# A nanobody interface on the ClpS core domain protein of Emiliania huxleyi

The starting design is a 116-residue nanobody (VHH) that sits across helices and neighbouring strands of its target, the adaptor protein ClpS core domain-containing protein from Emiliania huxleyi.

Target sequence: MADAMPPRARAPTMDATSSARGELCSVLLMDDGFNMREYVARVLMMVCELSESEADRLMMQAHWEYSSVVGTWERPVAQHICDGLKQAGLHAAIQPESAIQTDSDEPS

Starting design: EVQLVESGGGQVETGGSLRLSCQASGSGLGPRRNAWFRQRPGKEREFVATIGSRNSYITYGSSVKGRFTISRDNAKSTVYLQMNSLKPEDTAVYYCYASNNRLNSWGQGTQVTVSS

The predicted pose of the binder on its target:
């Protein structure tokens, strides 16, 4: 029950915890050469609800590794977050969890 | 872990209004993005609206834009969905959603029925 899997097409009278799954998507932040690091971190805090330390770490990861996964959400929310990052001038994309078949072993 | 409880659903005539509430228990809403989704029987869950913890980065689904308003009251740990000009196609179970970058929480849903 600690697994925070999102609910699926369920009526309110059903148990929503174990059988409710949506399509989860990761939001990626990609490095860009135009935005100041402080600005990027602030955008991550505001749009993605990250702490300052998490935003700094993910921003620096994108800088050094060319991308970082800033979080995983239900597809519609992930898309809106990605669009918010883009509207703030950042380079972002979404990646469906169903398309990630390799080494993501961590519970999210 | 946060638990979300929706309320305010019910039956209303076409053109009417309802206000849904979603109250977070425990530590409250916290620094989490909130959203409303809805689902008709037999249909896929549909995005309705989302709002950031600082009352910014608000977006609506195209079918509800201009008619629905999402808002957040941090003092009451409550997210609202004001639904105006309701149509029969708005009939659904409405779900509250809260997330940070790792954890997603859903409410149990509240039924909204819009009669002709």
């Amino acid at each position: 029950m600690a697994d925070a899997m999102p609910p699926r097409a369920r009526a309110p009278t059903m148990d929503a915890t174990s059988s409710a799954r949506g399509e989860l998507c990761s939001v990626l932040l990609m490095d860009d050469g135009f935005n100041m690091r402080e600005y990027v971190a602030r955008v991550l805090m505001m749009v993605c609800e990250l702490s300052e330390s998490e935003a700094d770490r993910l921003m620096m990861q994108a800088h050094w590794e060319y991308s970082s996964v800033v979080g995983t959400w239900e597809r519609p929310v992930a898309q809106h977050i990605c669009d918010g990052l883009k509207q703030a001038g950042l380079h972002a994309a979404i990646q469906p969890e169903s398309a990630i078949q390799t080494d993501s072993d961590e519970p999210s | 872990e946060v638990q979300l409880v929706e309320s305010g659903g019910g039956q209303v005539e076409t053109g009417g209004s309802l206000r849904l509430s979603c109250q977070a228990s425990g530590s409250g809403l916290g620094p989490r993005r909130n959203a409303w989704f809805r689902q008709r029987p037999g249909k896929e869950r549909e995005f309705v609206a989302t709002i950031g913890s600082r009352n910014s980065y608000i977006t609506y689904g195209s079918s509800v834009k201009g008619r629905f308003t999402i808002s957040r009251d941090n003092a009451k740990s409550t997210v609202y969905l004001q639904m105006n000009s309701l149509k029969p196609e708005d009939t659904a179970v409405y779900y509250c959603y809260a997330s940070n970058n790792r954890l997603n929480s859903w409410g149990q849903g509240t039924q909204v029925t819009v009669s002709s």

Numbering runs sequentially along each chain, without an antibody scheme. Binder Arg33, Phe37, Phe47, Thr50 and Thr59 cover the target helix bearing Pro76, Val77, His80 and Ile81. CDR2 also reaches target Met45, Met46, Val47 and Glu49, while CDR3 lies along the target strand from Val70 to Glu74.

All structures and binding changes here are computational predictions, not experimental observations. Each round mutates the template, meaning the best design so far.

## CDR1, CDR2 and the surface around target Glu49

In round 1, Arg33Ile/Ser53Gly/Ser99Gly/Asn104Gln leaves the nanobody a far stronger predicted binder. Where Arg33 rests on target Ile81, Ile33 also meets Val77 and Glu49, plausibly a better match for this partly hydrophobic patch. Gly53 gives up serine's side-chain hydrogen bond to target Glu49 but keeps the backbone one, Gly99 stays marginal, and Gln104 gains a bond to the backbone of target Thr72. The pose shifts, pairing the backbones of binder Arg54 and target Met46. The mutations share the credit, and all enter the template.

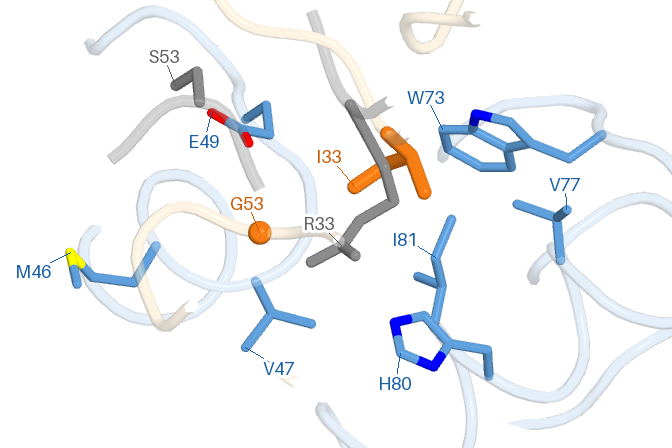
Arg33Ile and Ser53Gly near target Glu49, Val77 and Ile81, with old side chains gray, new ones orange and target residues blue. In every panel, a dashed line is a polar contact in that particular model; the discussion ignores those that don't recur across predictions.

The Gly52Leu/Tyr57Lys/Gly99Ser variant of round 2 is expected to bind far more weakly than the template. No reliable pose emerges, so only the old contacts offer clues. Binder Tyr57 lies against target His80 and Gly84 and hydrogen-bonds to Gln87, a role lysine may fill poorly. Leucine at binder position 52 may also crowd target His80.

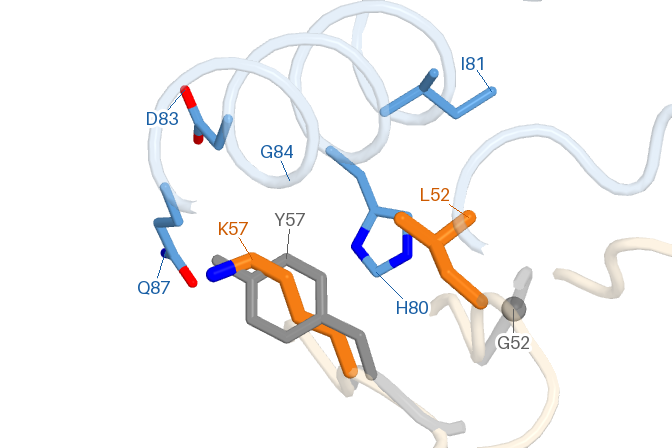
Tyr57Lys and Gly52Leu laid onto the template's pose, beside target His80, Gly84 and Gln87.

Introducing Arg102Phe/Leu103Pro/Gln104Ser in round 3 is predicted to lower binding sharply. Phe102 trades a salt bridge with target Glu54 for contact with Leu24, and Ser104 bonds to target Glu74 instead of the Thr72 backbone. Binder position 103 has no lasting contact either way, though proline could reshape the loop and contribute to the shift in pose.

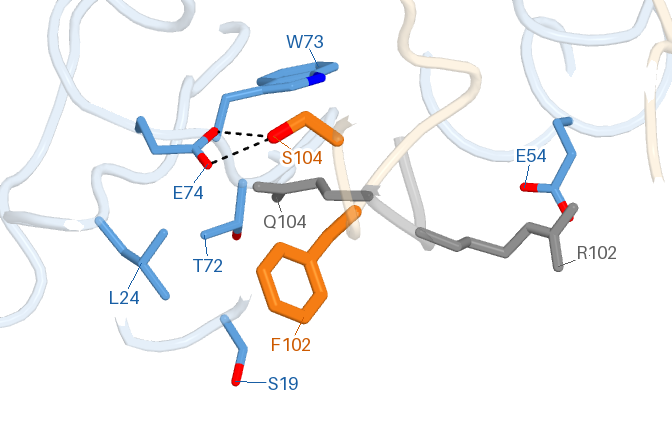
Gln104Ser and Arg102Phe with target Leu24, Glu54, Thr72 and Glu74.

Were the binder to take on Ala35Phe/Arg54His/Tyr57His, as in round 4, the expected result would be a large loss of binding. The variant cannot be placed with confidence. Histidines may fail to reproduce the fit of Arg54 against target Met45 and Met46, or the reach of Tyr57 to target Gln87. Phe35 also adds bulk where alanine just grazes target Val77.

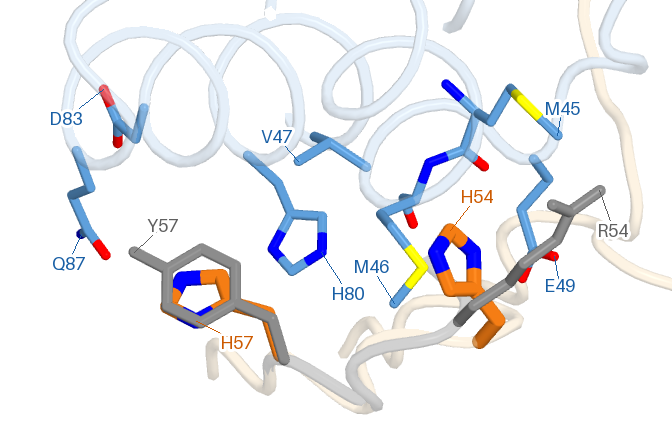
Arg54His and Tyr57His overlaid on the template's pose, with target Met45, Met46, His80 and Gln87.

## CDR3, the target strand and the flanking contacts

If Pro31Arg/Tyr57Ser/Asn101Arg were made, as in round 5, binding would be expected to improve. Arg101 keeps asparagine's contacts, packs against target Val70 and adds hydrogen bonds to the target backbone at Val69 and Thr72. This fuller hold on the strand may outweigh the nearby like charge of target Arg57. Binder Ser57 hydrogen-bonds to target His80, and Arg31 rests on target Glu49 as proline does. Although binder Ile33, Gly53 and Arg72 lose interactions with that glutamate, the variant becomes the template.

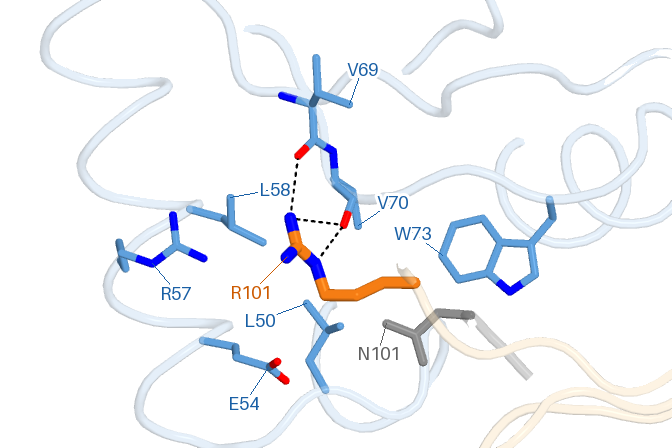
Asn101Arg among target Leu50, Arg57, Val69, Val70 and Trp73.

In round 6, Ile33His/Ala35Val/Gly53Arg leaves a much weaker predicted binder, with no dependable pose. In the template, Ile33 nestles among target Cys48, Trp73, Val77 and Ile81, a nonpolar site that probably suits histidine badly. Arg53 might pair with target Glu49, but may not fit where glycine sits.

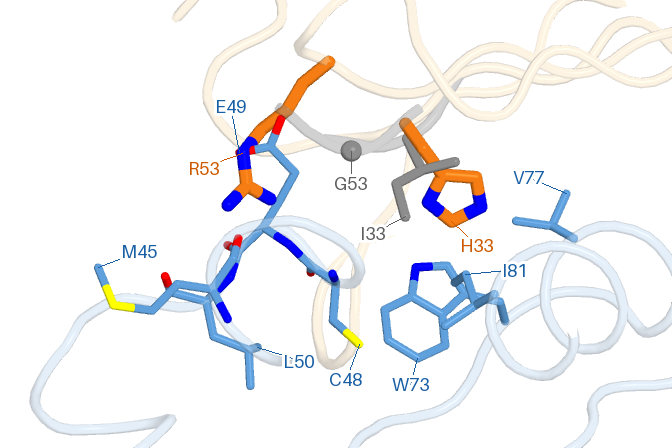
Ile33His and Gly53Arg laid onto the template's pose, near target Cys48, Glu49, Trp73 and Ile81.

The Arg31Lys/Asn100Arg/Gln104Ala variant of round 7 is predicted to show far weaker binding than the template. Lys31 only brushes target Glu49, Arg100 loses the backbone hydrogen bond to target Trp73, and Ala104 has no amide to bond with target Thr72. The pose moves and binder Arg101 leaves target Trp73, suggesting a general loosening of CDR3.

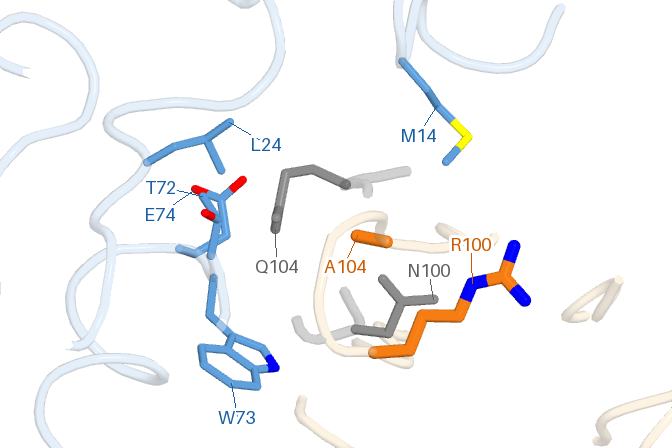
Gln104Ala and Asn100Arg beside target Leu24, Thr72 and Trp73.

Introducing Arg54Phe/Tyr97Arg/Asn100Tyr in round 8 is expected to lower binding greatly, and the pose is unresolved. Phenylalanine cannot replace the salt bridge from Arg54 to target Glu49, or its hydrogen bond to the backbone of target Leu50. Arg97 meanwhile removes a ring that lies on target Glu74 and Val77.

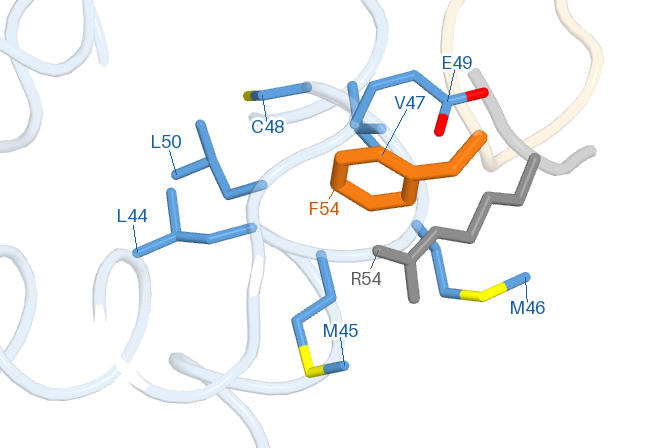
Arg54Phe superimposed on the template's pose, with target Met45, Met46, Glu49 and Leu50.

Were the binder to take on Arg31Ile/Asn55Gln/Arg101Ser in round 9, the predicted result would be a steep loss of binding. With no trustworthy pose, the cause is uncertain. Binder Asn55 hardly meets the target, so the likelier suspect is Ser101, too short to copy arginine's reach across target Leu50, Val70 and Trp73.

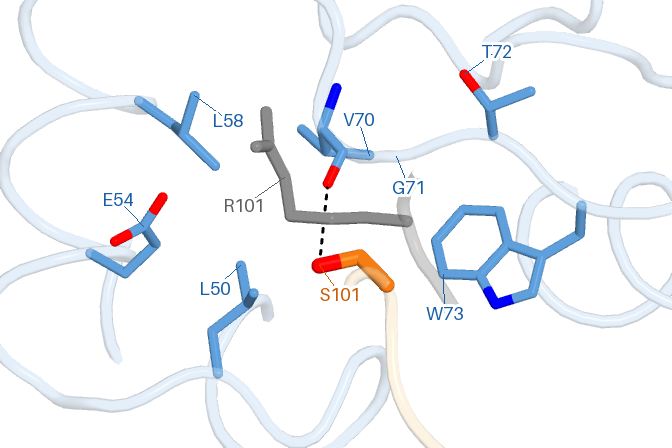
Arg101Ser with target Leu50, Val70, Thr72 and Trp73.

If Arg31Leu/Ser57Asn/Asn100Asp were made, as in round 10, predicted binding would be badly compromised. Asn57 loses the hydrogen bond to target His80, yet Leu31 touches target Glu49 and Ser51, and Asp100 keeps the backbone bond to target Trp73. These contacts hardly explain so large a drop. Removing a positive charge and adding a negative one near target glutamates may contribute.

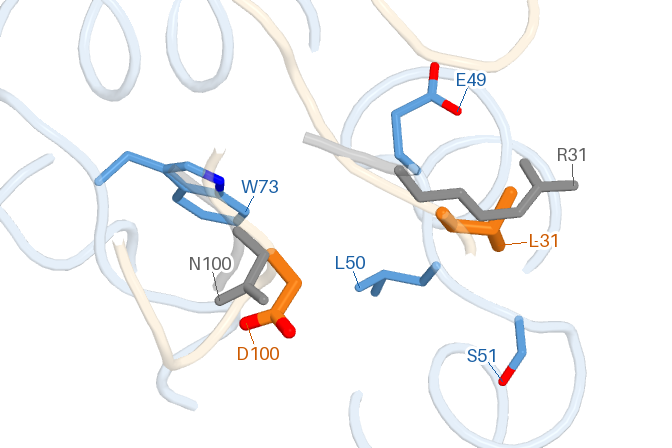
Arg31Leu and Asn100Asp near target Glu49, Ser51 and Trp73.

In round 11, Asn55Leu/Ile58Thr/Gly99Ala/Asn100Arg leaves the design a weaker binder in the prediction. Leu55 gains contact with target Met46 and Arg100 forms a salt bridge with target Glu54, while Thr58 stays peripheral. However, binder positions 99 and 100 lose their backbone bonds to target Trp73, and Arg101 no longer lies against it. The gains apparently do not repay these losses.

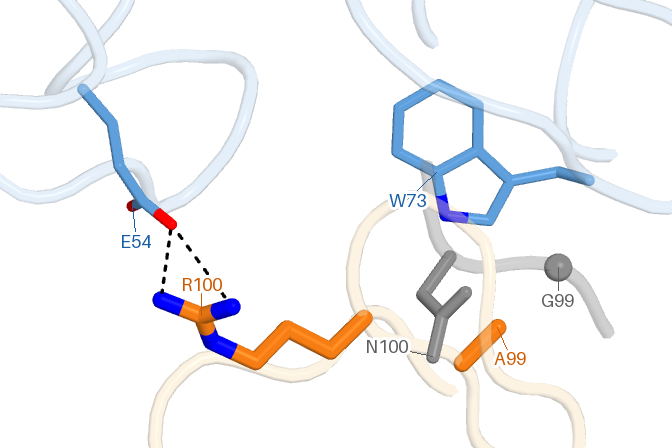
Asn100Arg and Gly99Ala with target Glu54 and Trp73.

## The face over target Val77, His80 and Ile81

The Gly52Arg/Asn100Thr variant of round 12 is predicted to bind much more weakly than the template. It has no credible pose. Binder Gly52 sits just beside target His80, where arginine may be too bulky, and branched Thr100 could disturb the backbone bond to target Trp73.

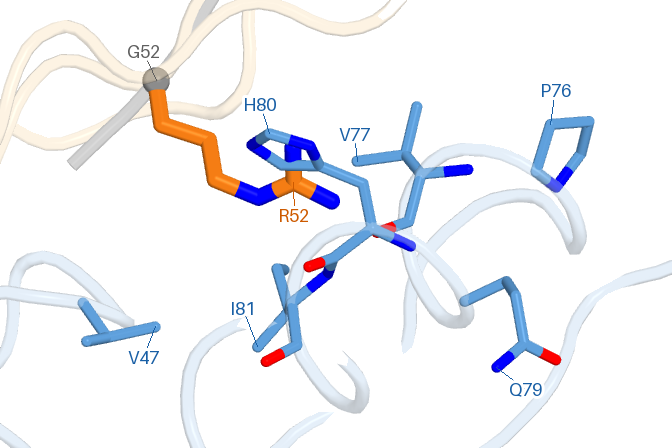
Gly52Arg laid onto the template's pose, beside target Val77, His80 and Ile81.

Introducing Ile33Leu/Thr59Phe in round 13 is predicted to lower binding severely, again without a settled pose. Leu33 remains hydrophobic, but its different branching may fit poorly against target Trp73, Val77 and Ile81. Phe59 replaces the hydroxyl that bonds to target His80 with a large ring. Either mutation could be responsible.

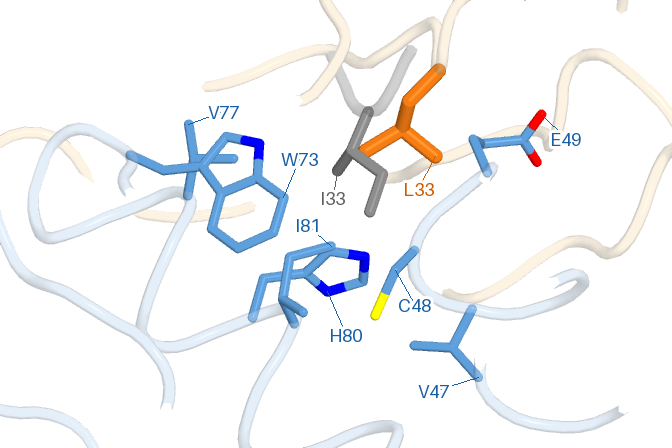
Ile33Leu among target Cys48, Trp73, Val77 and Ile81.

Were the binder to take on Thr50Ser/Ile58Pro/Tyr97Arg/Arg101Ser in round 14, a large loss of binding would be expected. No firm placement is found. The mutations alter the binder's packing on target His80 (Thr50), Val77 (Tyr97) and Val70 (Arg101) all at once, and Pro58 may distort the CDR2 backbone.

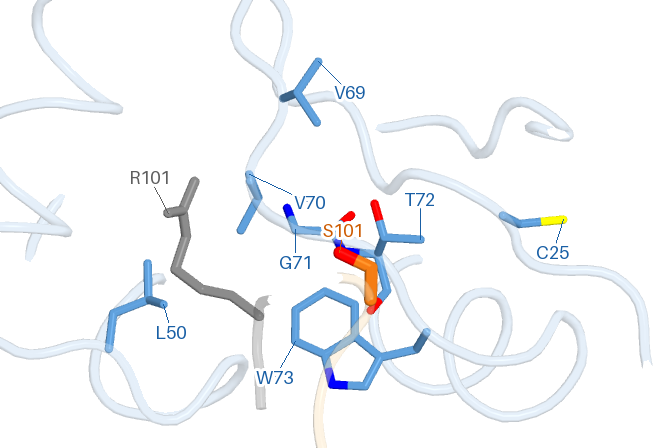
Arg101Ser overlaid on the template's pose, with target Leu50, Val69, Val70 and Trp73.

If Ile33Leu/Gly52Asp/Arg54Ser/Ile58Leu were made, as in round 15, modelled binding would be heavily compromised. The new contacts cannot be read reliably. Ser54 lacks the length and charge that arginine brings to target Met45, Met46 and Glu49, while Asp52 may bury a charge and Leu33 again changes the shape facing target Ile81.

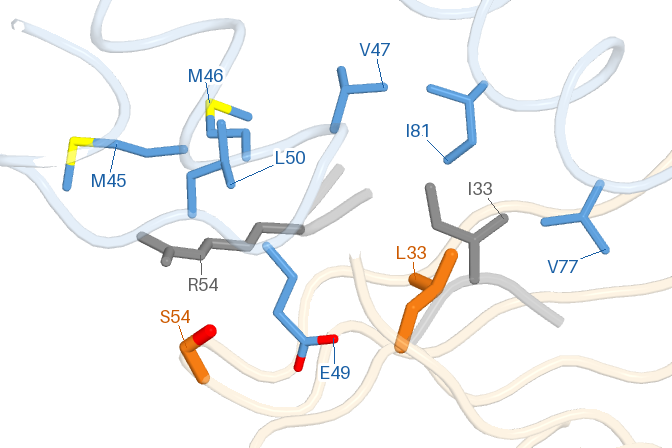
Ile33Leu and Arg54Ser with target Met45, Met46, Glu49 and Ile81.

In round 16, Gly52Ser/Gly99Ala leaves the nanobody a stronger predicted binder. Ser52 hydrogen-bonds to target His80, which glycine only skims, suggesting room for a small hydroxyl where leucine, arginine and aspartate may not fit. Ala99 loses the backbone bond to target Trp73, as in round 11, so serine is the likelier contributor, though it is never tested alone. As the pose shifts, binder Arg32 takes over from Arg31 against target Glu49, and Ile33 leaves target Cys48 and Val77. Both mutations join the template.

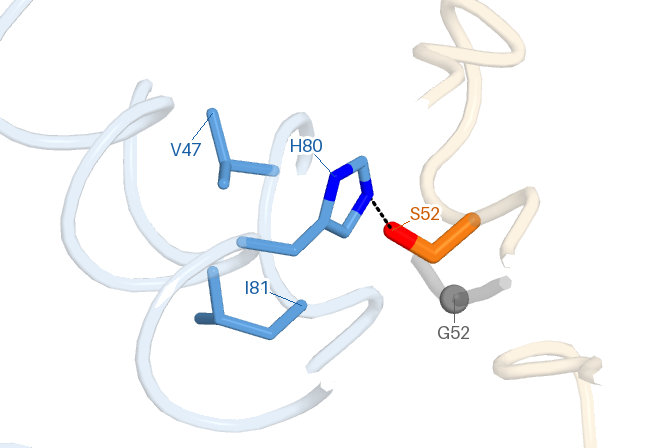
Gly52Ser beside target Val47, His80 and Ile81.

The Tyr97Val/Ala99Lys variant of round 17 is expected to show far weaker binding than this template. It adopts no convincing pose. Val97 probably cannot span target Glu74 and Val77 as the tyrosine ring does, and Lys99 puts a long, charged chain where alanine sits next to target Trp73.

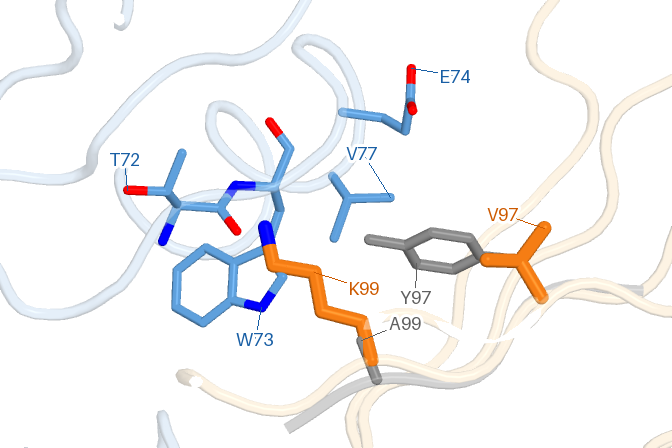
Ala99Lys and Tyr97Val laid onto the template's pose, near target Trp73, Glu74 and Val77.

Introducing Arg32Gly/Thr50Asp/Ser57Tyr/Arg102Phe in round 18 is expected to lower binding greatly. Gly32 forfeits the salt bridge with target Glu49. Asp50 gains a hydrogen bond to target His80, but Tyr57 leaves that histidine for target Met46 and Val47, and Phe102 makes little contact. In the shifted pose, binder Ser52 loses its bond to target His80 and Arg54 loses its hold on target Met46, which likely adds to the cost.

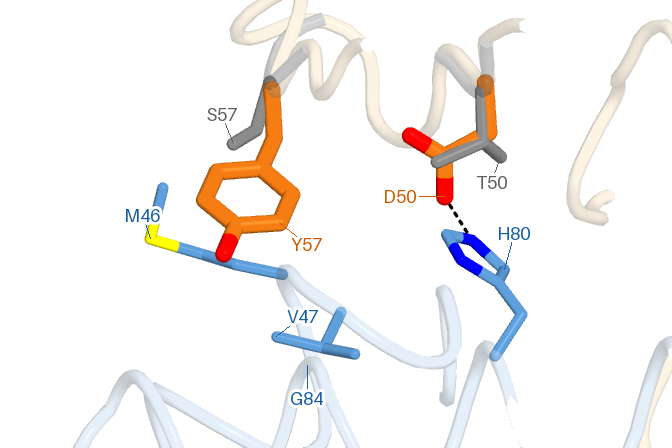
Ser57Tyr and Thr50Asp with target Met46, Val47 and His80, the old binder laid onto the new pose.

## The interface as a whole

The best design is the round 16 template, predicted to bind far better than the start. Rounds 1, 5 and 16 together give it Pro31Arg/Arg33Ile/Gly52Ser/Ser53Gly/Tyr57Ser/Ser99Ala/Asn101Arg/Asn104Gln.

Final design: EVQLVESGGGQVETGGSLRLSCQASGSGLGRRINAWFRQRPGKEREFVATISGRNSSITYGSSVKGRFTISRDNAKSTVYLQMNSLKPEDTAVYYCYAANRRLQSWGQGTQVTVSS

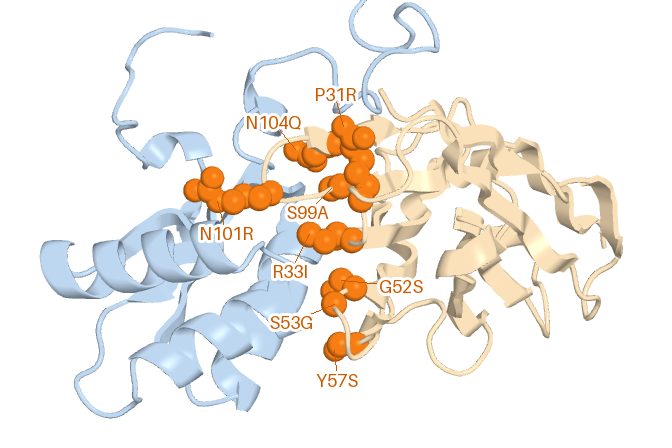
The final complex, with the target pale blue, the binder pale orange and side chains that differ from the start as orange spheres.

Because the mutations come in groups, preferences at single positions are inferences. Around target His80, the predictions favor small hydroxyl side chains: binder Thr50, Ser52, Ser57 and Thr59. Beside them they favor Ile33 against target Trp73 and Ile81, and the aromatic rings of Phe37, Phe47, Tyr97 and Trp106 over the target patch of Glu74, Pro76 and Val77. Arginines offer both reach and polar contacts, with Arg32 at target Glu49, Arg54 along target Met45 and Met46, and Arg101 along target Val69 and Val70. The amide residues Asn100 and Gln104 suit the edge by target Trp73.

The predictions argue against bulky or charged residues at binder positions 52 and 99, replacing Ile33, Arg54 or Tyr97, shortening Arg101 or Gln104, and trading Asn100 for a charged residue, even one that offers a new salt bridge.